# Side-chain choices in a minibinder against a Rap1a immunity protein domain

The starting design is a 94-residue minibinder that lays its third and fourth helices against a mostly helical surface of its target, a Rap1a immunity protein domain-containing protein from Brevundimonas. All structures and binding outcomes here are computed rather than measured.

Target sequence: MSSLISSLIMAASLSVSSPTIALQDPVSQADRNDLECIALFALMASDPAEQVSGSVGMVYYLGRLEGRNPGTDQVRRFYTWASTYTDAEIGAMIERAAPRCGREMQTLGNTMITVGREMSQGS

Starting design: SKKELAEGIADGLIKVLKIANKNGLITDEQADQYINILNSVDVDNPSSEDLDKQAKVILFGGFVLGQAKDKKIAGQISENYGKAIAKFFKLLSQ

Computed backbone of the complex, before any changes:
């Protein structure tokens, strides 16, 4: 459960003279929701047994952030945001968010079914 | 059930691979490689490693969908890929 969360903190604090914990302001509710799902899938990606599964979800949610906030470094934004929480806080946040993240990914699949049927039938 | 979801994921992904192969989007070797990955999944009691095998094929399926130029073929691939995606994330949530 731990190495990706530790990696998140380490990346944000590479400067030896002044580790800075700064809140990125403002973060919309939609962006907070997606950042939580990135945290979930990033944690999964840190486990070799779940690495590919985590990568799928993480890339999807990074794409959602890019679509709403084009030109922002979404990876740095995620690390900065995550660095404002302890590992325990991130874990609790992930546990609360996981059902929603799963439902959103299922909805994506259902949309692909619907659109795919329409396209294959020439409607 | 976990078994029904895992079987459905594999079935959806195998159909994606076969449609892609039939239509020249992937080679016979590529299709065989990924079908073999799917056949190695223990659908009766899928582990995290088994789900990661299916996720690997899901990533390749996204590339395959992006290669399809014909609307009807892309639709057929998208339908089966969507079934796999929906079931995969449902299984992950259990």
């Amino acid at each position: 459960m731990s190495s990706l969360i530790s990696s998140l903190i380490m990346a944000a604090s590479l400067s030896v003279s002044s580790p800075t914990i700064a809140l990125q302001d403002p973060v919309s509710q939609a962006d907070r929701n997606d950042l939580e799902c990135i945290a979930l899938f990033a944690l999964m990606a840190s486990d070799p047994a779940e690495q590919v599964s985590g990568s799928v979800g993480m890339v999807y949610y990074l794409g959602r952030l890019e679509g709403r906030n084009p030109g922002t470094d979404q990876v740095r934004r995620f690390y900065t945001w995550a660095s404002t929480y302890t590992d325990a806080e991130i874990g609790a946040m992930i546990e609360r968010a996981a059902p929603r993240c799963g439902r959103e990914m299922q909805t994506l699949g259902n949309t692909m079914i619907t659109v795919g049927r329409e396209m294959s039938q020439g409607s | 059930s976990k078994k029904e979801l895992a079987e459905g994921i594999a079935d959806g992904l195998i159909k994606v691979l076969k449609i892609a192969n039939k239509n020249g989007l992937i080679t016979d070797e590529q299709a065989d490689q990924y079908i073999n990955i799917l056949n190695s999944v223990d659908v009766d009691n899928p582990s995290s490693e088994d789900l990661d095998k299916q996720a690997k094929v899901i990533l390749f399926g996204g590339f395959v969908l992006g290669q399809a130029k014909d609307k009807k073929i892309a639709g057929q691939i998208s339908e089966n890929y969507g079934k796999a995606i929906a079931k995969f994330f449902k299984l992950l949530s259990q």

Binder helix 3 meets a target loop and the start of the helix that follows it, from Ala49 to Val56. Binder helix 4 runs along the target helix spanning Met105 to Ser120, and its far end also reaches the target's Phe41 and Met44. Each variant is built on, and compared with, the best design so far, called the baseline.

## 1. F89W

Set against the baseline, F89W roughly matches it in predicted binding. The binder's Phe89, on helix 4, sits against a hydrophobic patch made of target Phe41, Val56 and Met105. Tryptophan keeps Phe41 and Met105 but loses Val56. The patch seems to accept a larger aromatic ring without rewarding it, and Phe89 stays.

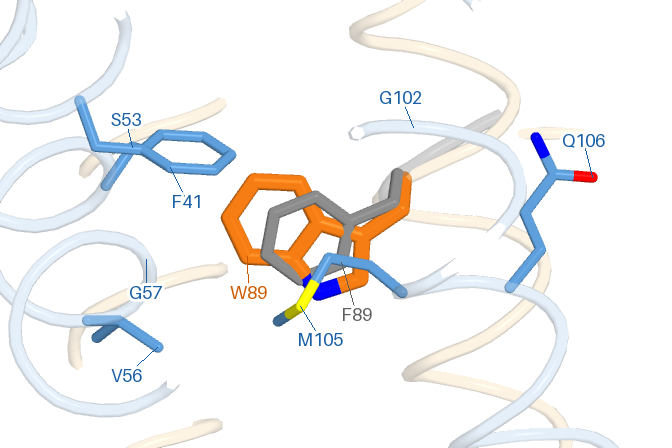
F89W among target residues including Phe41, Val56 and Met105, with the old side chain in gray, the new one in orange and the target's residues in blue. Here and below, any dashes link polar atoms that lie close in one sampled model; only those that persist from model to model count as bonds in the text.

## 2. E79F+F89H

The E79F+F89H variant's affinity is estimated to be far lower than the baseline's. On binder helix 4, Glu79 forms a salt bridge with target Arg117, which phenylalanine cannot do, while histidine brings a smaller, more polar ring to the hydrophobic patch. The variant cannot be placed reliably on the target, and either mutation could be responsible. Neither is kept.

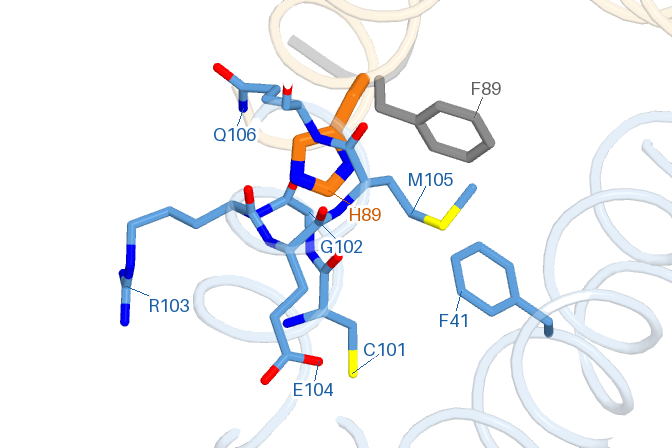
F89H, with the variant laid onto the baseline's pose, near target Phe41, Gly102, Met105 and Gln106.

## 3. D52L

With D52L, the binder is expected to bind less tightly. Asp52, on binder helix 3, hydrogen bonds to the backbone of target Gln51, Val52 and Ser53, and to the Ser53 side chain. These residues begin a helix, where exposed backbone NH groups suit a carboxylate. Leucine's side chain cannot accept such bonds, which probably explains the loss, although the variant's bound arrangement is uncertain. Asp52 stays.

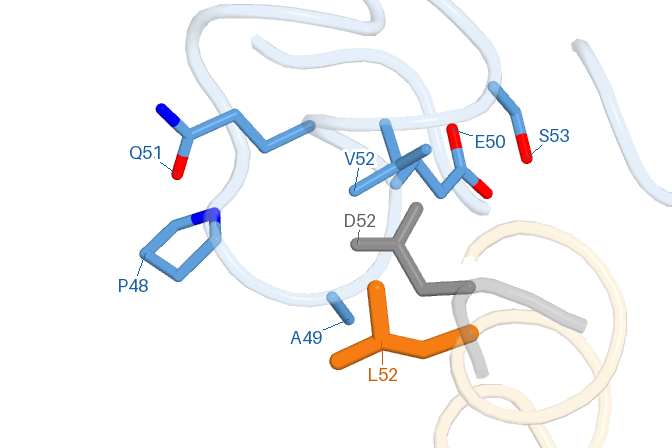
D52L beside the target stretch from Pro48 to Ser53.

## 4. G75N

Of the baseline and the G75N variant, the better predicted binder is the baseline, by a wide margin. Gly75, on binder helix 4, only grazes target Gly116, Arg117, Met119 and Ser120. Glycine lets helices approach closely, so asparagine may simply have no room, though there is no dependable model of the complex to confirm this. Gly75 is retained.

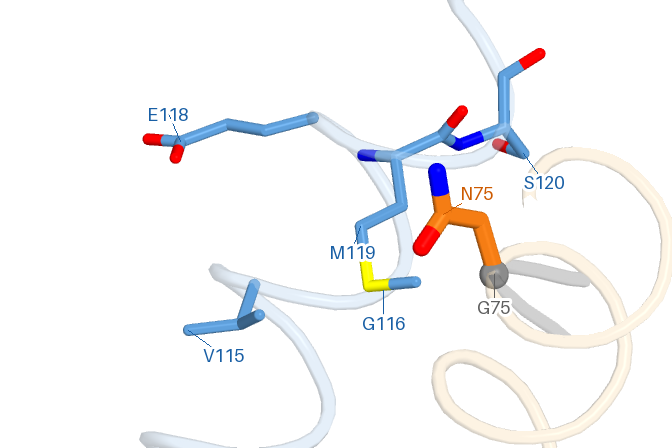
G75N, with the variant laid onto the baseline's pose, near target Gly116, Met119 and Ser120.

## 5. E79I+K90Q

For E79I+K90Q, the prediction is essentially no change from the baseline. On binder helix 4, Ile79 still rests on target Gly116 and Arg117 but gives up the salt bridge, and Gln90 meets target Gln106 as lysine did. The salt bridge therefore looks dispensable, unless the second mutation offsets its loss. The baseline is unchanged.

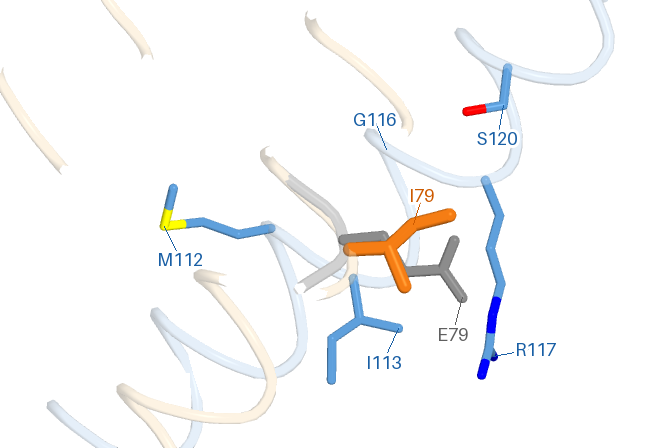
E79I facing target Ile113, Gly116 and Arg117.

## 6. E49W+D52S

Introducing E49W+D52S is predicted to lower binding. In the baseline's helix 3, Glu49 lies against target Ala49 and Asp52 caps the neighbouring target helix. No trustworthy placement emerges for the variant. Serine is shorter than aspartate and uncharged, so it may fail to reproduce the cap, but the bulky tryptophan could also contribute. Both mutations are dropped.

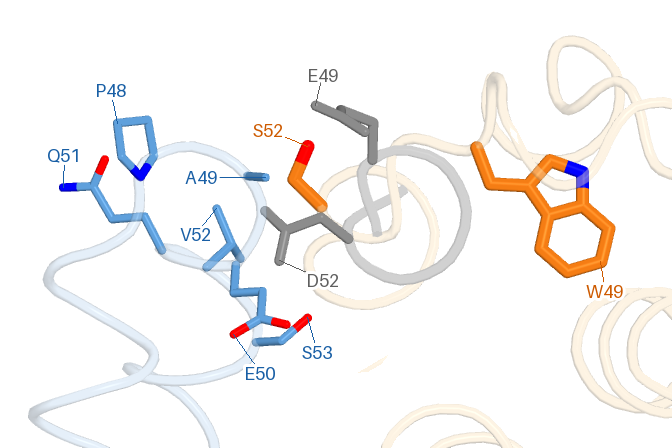
E49W+D52S alongside target residues Pro48 to Ser53.

## 7. L65I

The L65I variant stands about level with the baseline in computed binding. Leu65, on binder helix 3, just brushes target Met112, and isoleucine does the same. Exchanging similar hydrophobic side chains at so light a contact appears to matter little, and Leu65 remains.

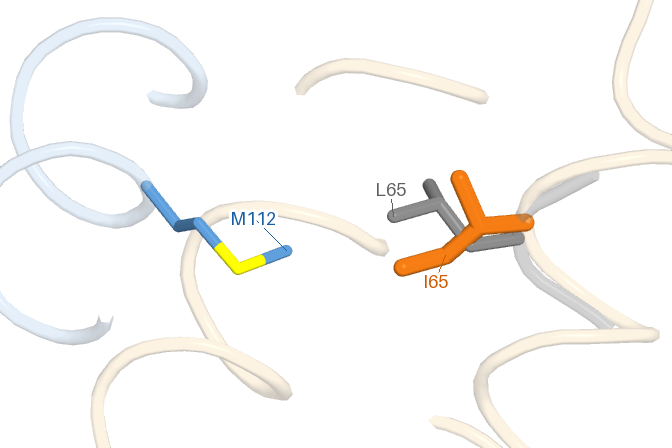
L65I near target Met112.

## 8. F89E+K90H

The estimated affinity of F89E+K90H is lower than that of the baseline. The binder's Phe89 and Lys90 normally meet the hydrophobic patch and target Gln106 respectively, and where their replacements sit is unclear. Glutamate is the likelier culprit, since burying a charge is costly and position 90 accepts glutamine in variant 5, but this pair does not separate the effects. Neither is carried forward.

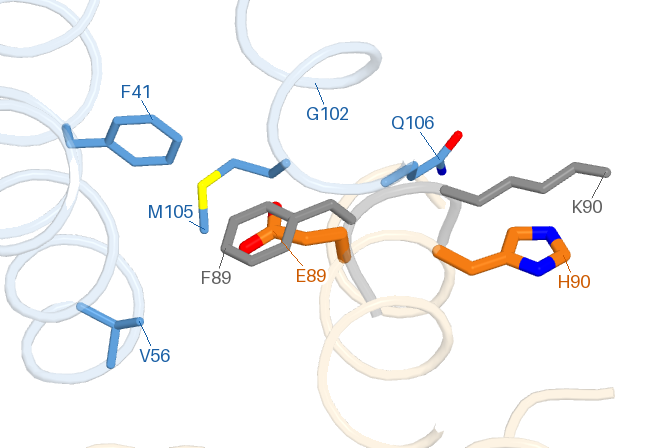
F89E+K90H with target Phe41, Val56, Gly102, Met105 and Gln106.

## 9. D52A

With D52A, weaker binding is expected. Alanine removes the binder carboxylate that bonds to target Gln51, Val52 and Ser53, and the variant has no well-defined bound position. Because alanine is too small to crowd the site, lost hydrogen bonding is a better common explanation for this result and D52L than excess bulk. Asp52 stays.

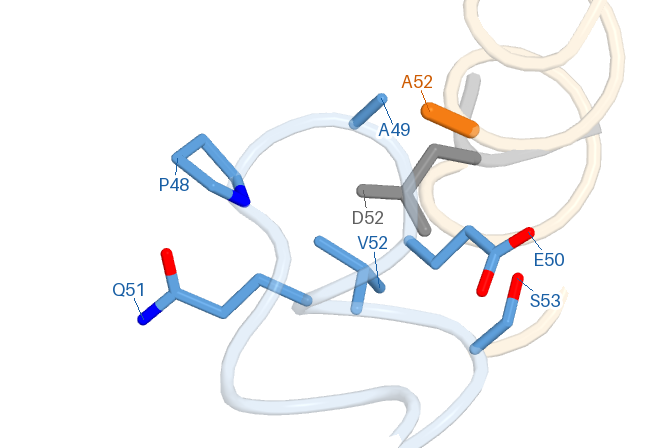
D52A opposite target Gln51, Val52, Ser53 and the preceding loop.

## 10. S48K

Between the baseline and the S48K variant, the variant is predicted to be much the better binder. Ser48, on binder helix 3, makes only glancing contact with target Ala49 and Glu50. Lysine lies against Glu50 and forms a salt bridge with it, so its reach and positive charge seem well suited to this acidic loop. S48K joins the baseline.

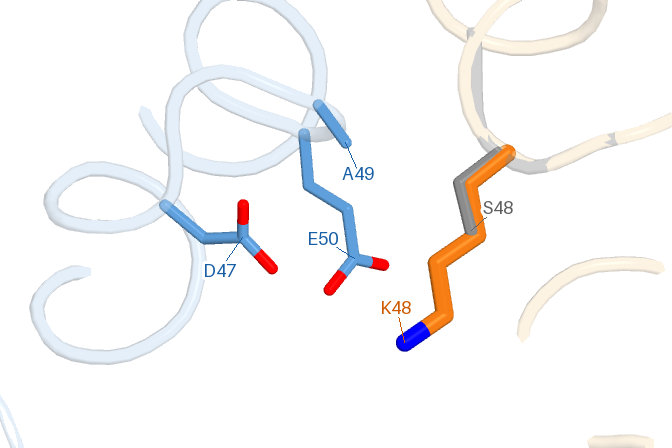
S48K beside target Asp47, Ala49 and Glu50.

## 11. S93M

For S93M, the prediction is a large improvement on the baseline. Ser93, near the end of binder helix 4, scarcely reaches target Gln106. Methionine settles against target Leu40, Phe41, Ala98 and Gly102. Its flexible, nonpolar side chain probably buries hydrophobic surface that serine leaves uncovered, extending the patch around binder Phe89. The baseline now carries S48K+S93M.

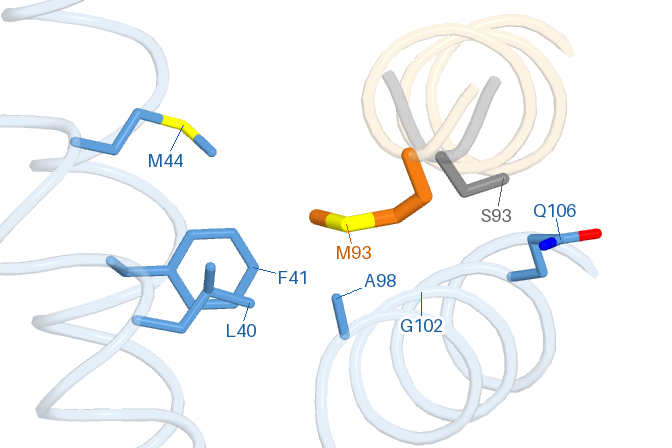
S93M among target Leu40, Phe41, Met44, Ala98, Gly102 and Gln106.

## 12. F89I

Introducing F89I is expected to reduce binding sharply. In the current baseline, Phe89 contacts target Phe41 and Met105, whereas the isoleucine variant cannot be positioned with confidence. Isoleucine is hydrophobic, but shorter and branched close to the backbone. Given that tryptophan is tolerated in variant 1, the site appears to need a large aromatic side chain. Phe89 is retained.

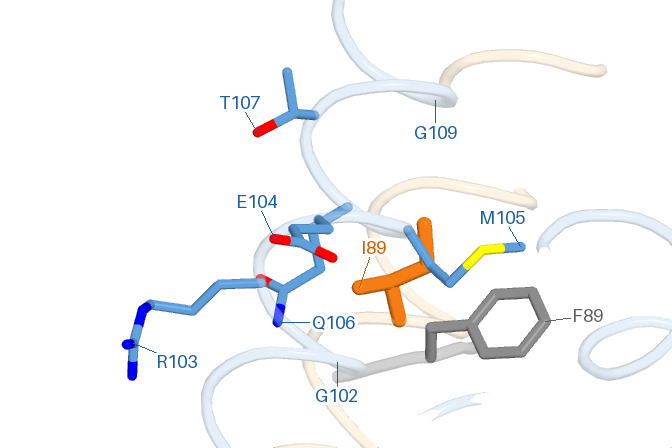
F89I, with the variant laid onto the baseline's pose, near target Gly102, Met105, Gln106 and Gly109.

## 13. M93L

Compared with the baseline, M93L comes out about even in modelled binding. Leucine at binder position 93 keeps the contacts with target Leu40, Phe41 and Gly102, and trades Ala98 for Cys101. This site seems to accept either aliphatic shape, provided the nonpolar surface is covered. Met93 stays.

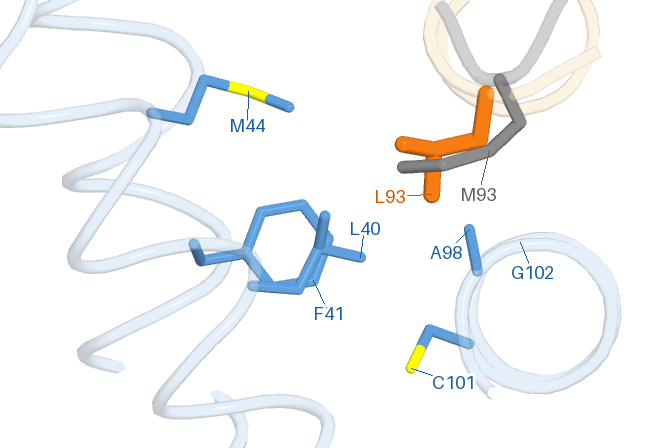
M93L with target Leu40, Phe41, Ala98, Cys101 and Gly102.

## 14. G62L+Y81L

The G62L+Y81L variant's affinity is estimated to be higher than the baseline's. Gly62, on binder helix 3, has no consistent target contact, while Leu62 lightly touches target Met112. On helix 4, Leu81 rests against Met112 as tyrosine did, and the binder's Ile85 gains a contact with it too. Snugger nonpolar packing around this methionine is a plausible cause, as is a steadier helix 3, but neither mutation can be credited alone. Both enter the baseline.

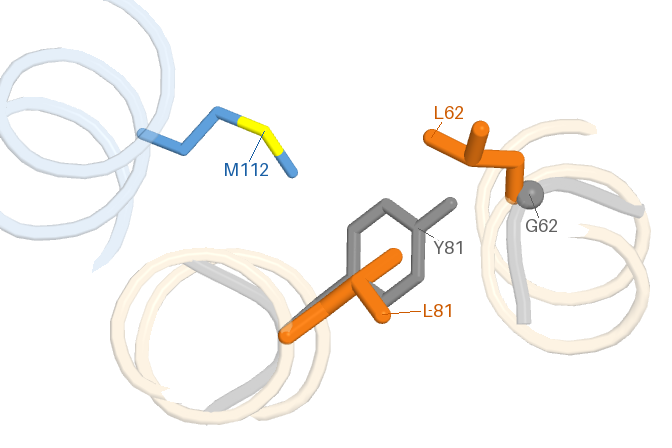
G62L+Y81L around target Met112.

## 15. D52H

With D52H, the binder is expected to bind far less tightly. His52 still touches target Ala49 and Val52, but loses the Glu50 contact and all of aspartate's hydrogen bonds. Its neighbours change as well: binder Glu49, Ala55 and Lys56 lose their respective contacts with target Ala49, Ser53 and Val52, although binder Lys48 gains one with Ala49. This suggests that the aspartate helps seat this whole part of helix 3, and it is kept.

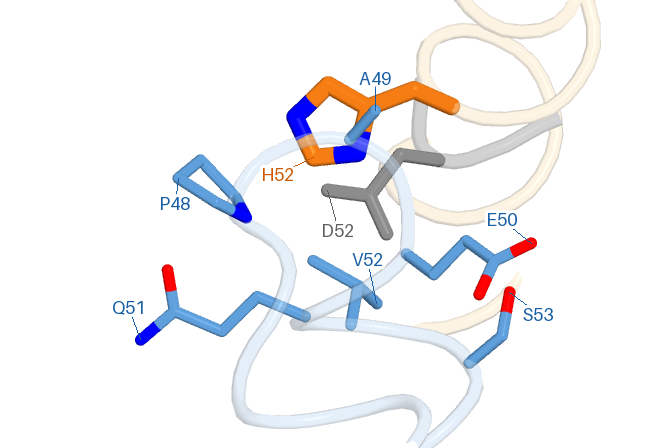
D52H next to the target segment from Pro48 to Ser53.

## 16. I85V

Of the baseline and the I85V variant, neither is clearly the better predicted binder. Ile85, on binder helix 4, contacts target Gly109 and Met112, while the shorter valine keeps only Gly109. The contact between Ile85 and Met112 is thus unlikely to explain the gain in variant 14 by itself. Ile85 remains.

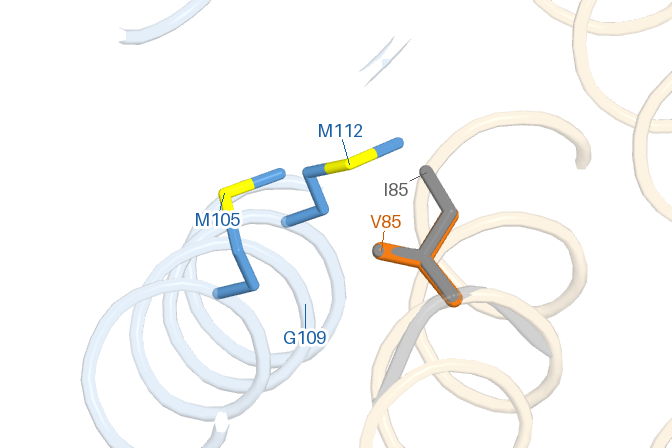
I85V near target Met105, Gly109 and Met112.

## The resulting design

The best design overall carries S48K+G62L+Y81L+S93M. It is predicted to bind far better than the starting design, and its interface is modelled with confidence.

Final sequence: SKKELAEGIADGLIKVLKIANKNGLITDEQADQYINILNSVDVDNPSKEDLDKQAKVILFGLFVLGQAKDKKIAGQISENLGKAIAKFFKLLMQ

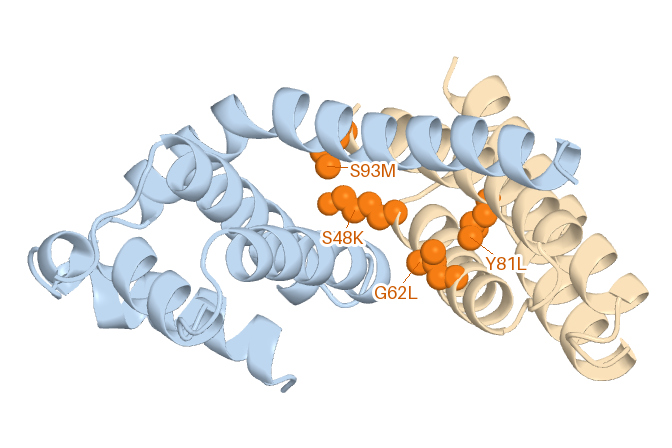
The whole final complex, with the target in pale blue, the binder in pale orange and the side chains that differ from the start as orange spheres.

## What this target wants from a binder

On binder helix 3, the predictions favor polar groups matched to their partners: aspartate at position 52 to cap the target helix beginning at Gln51, and lysine at 48 to pair with target Glu50. Leucine, alanine and histidine at 52 each weaken predicted binding, as does serine when combined with E49W.

On helix 4, they favor a large aromatic ring at 89 against target Phe41 and Met105, and methionine or leucine at 93 against target Leu40, Phe41 and Gly102. Isoleucine at 89 is best avoided, and probably polar or charged residues too, though those appear only in double mutations. Position 75 is best left as glycine, apparently because the helices pass so close there.

Around target Met112, the predictions prefer leucines at binder positions 62 and 81, taken as a pair. Positions 65, 79, 85 and 90 tolerate the substitutions tried, making them the likeliest places to vary a design while preserving its predicted binding.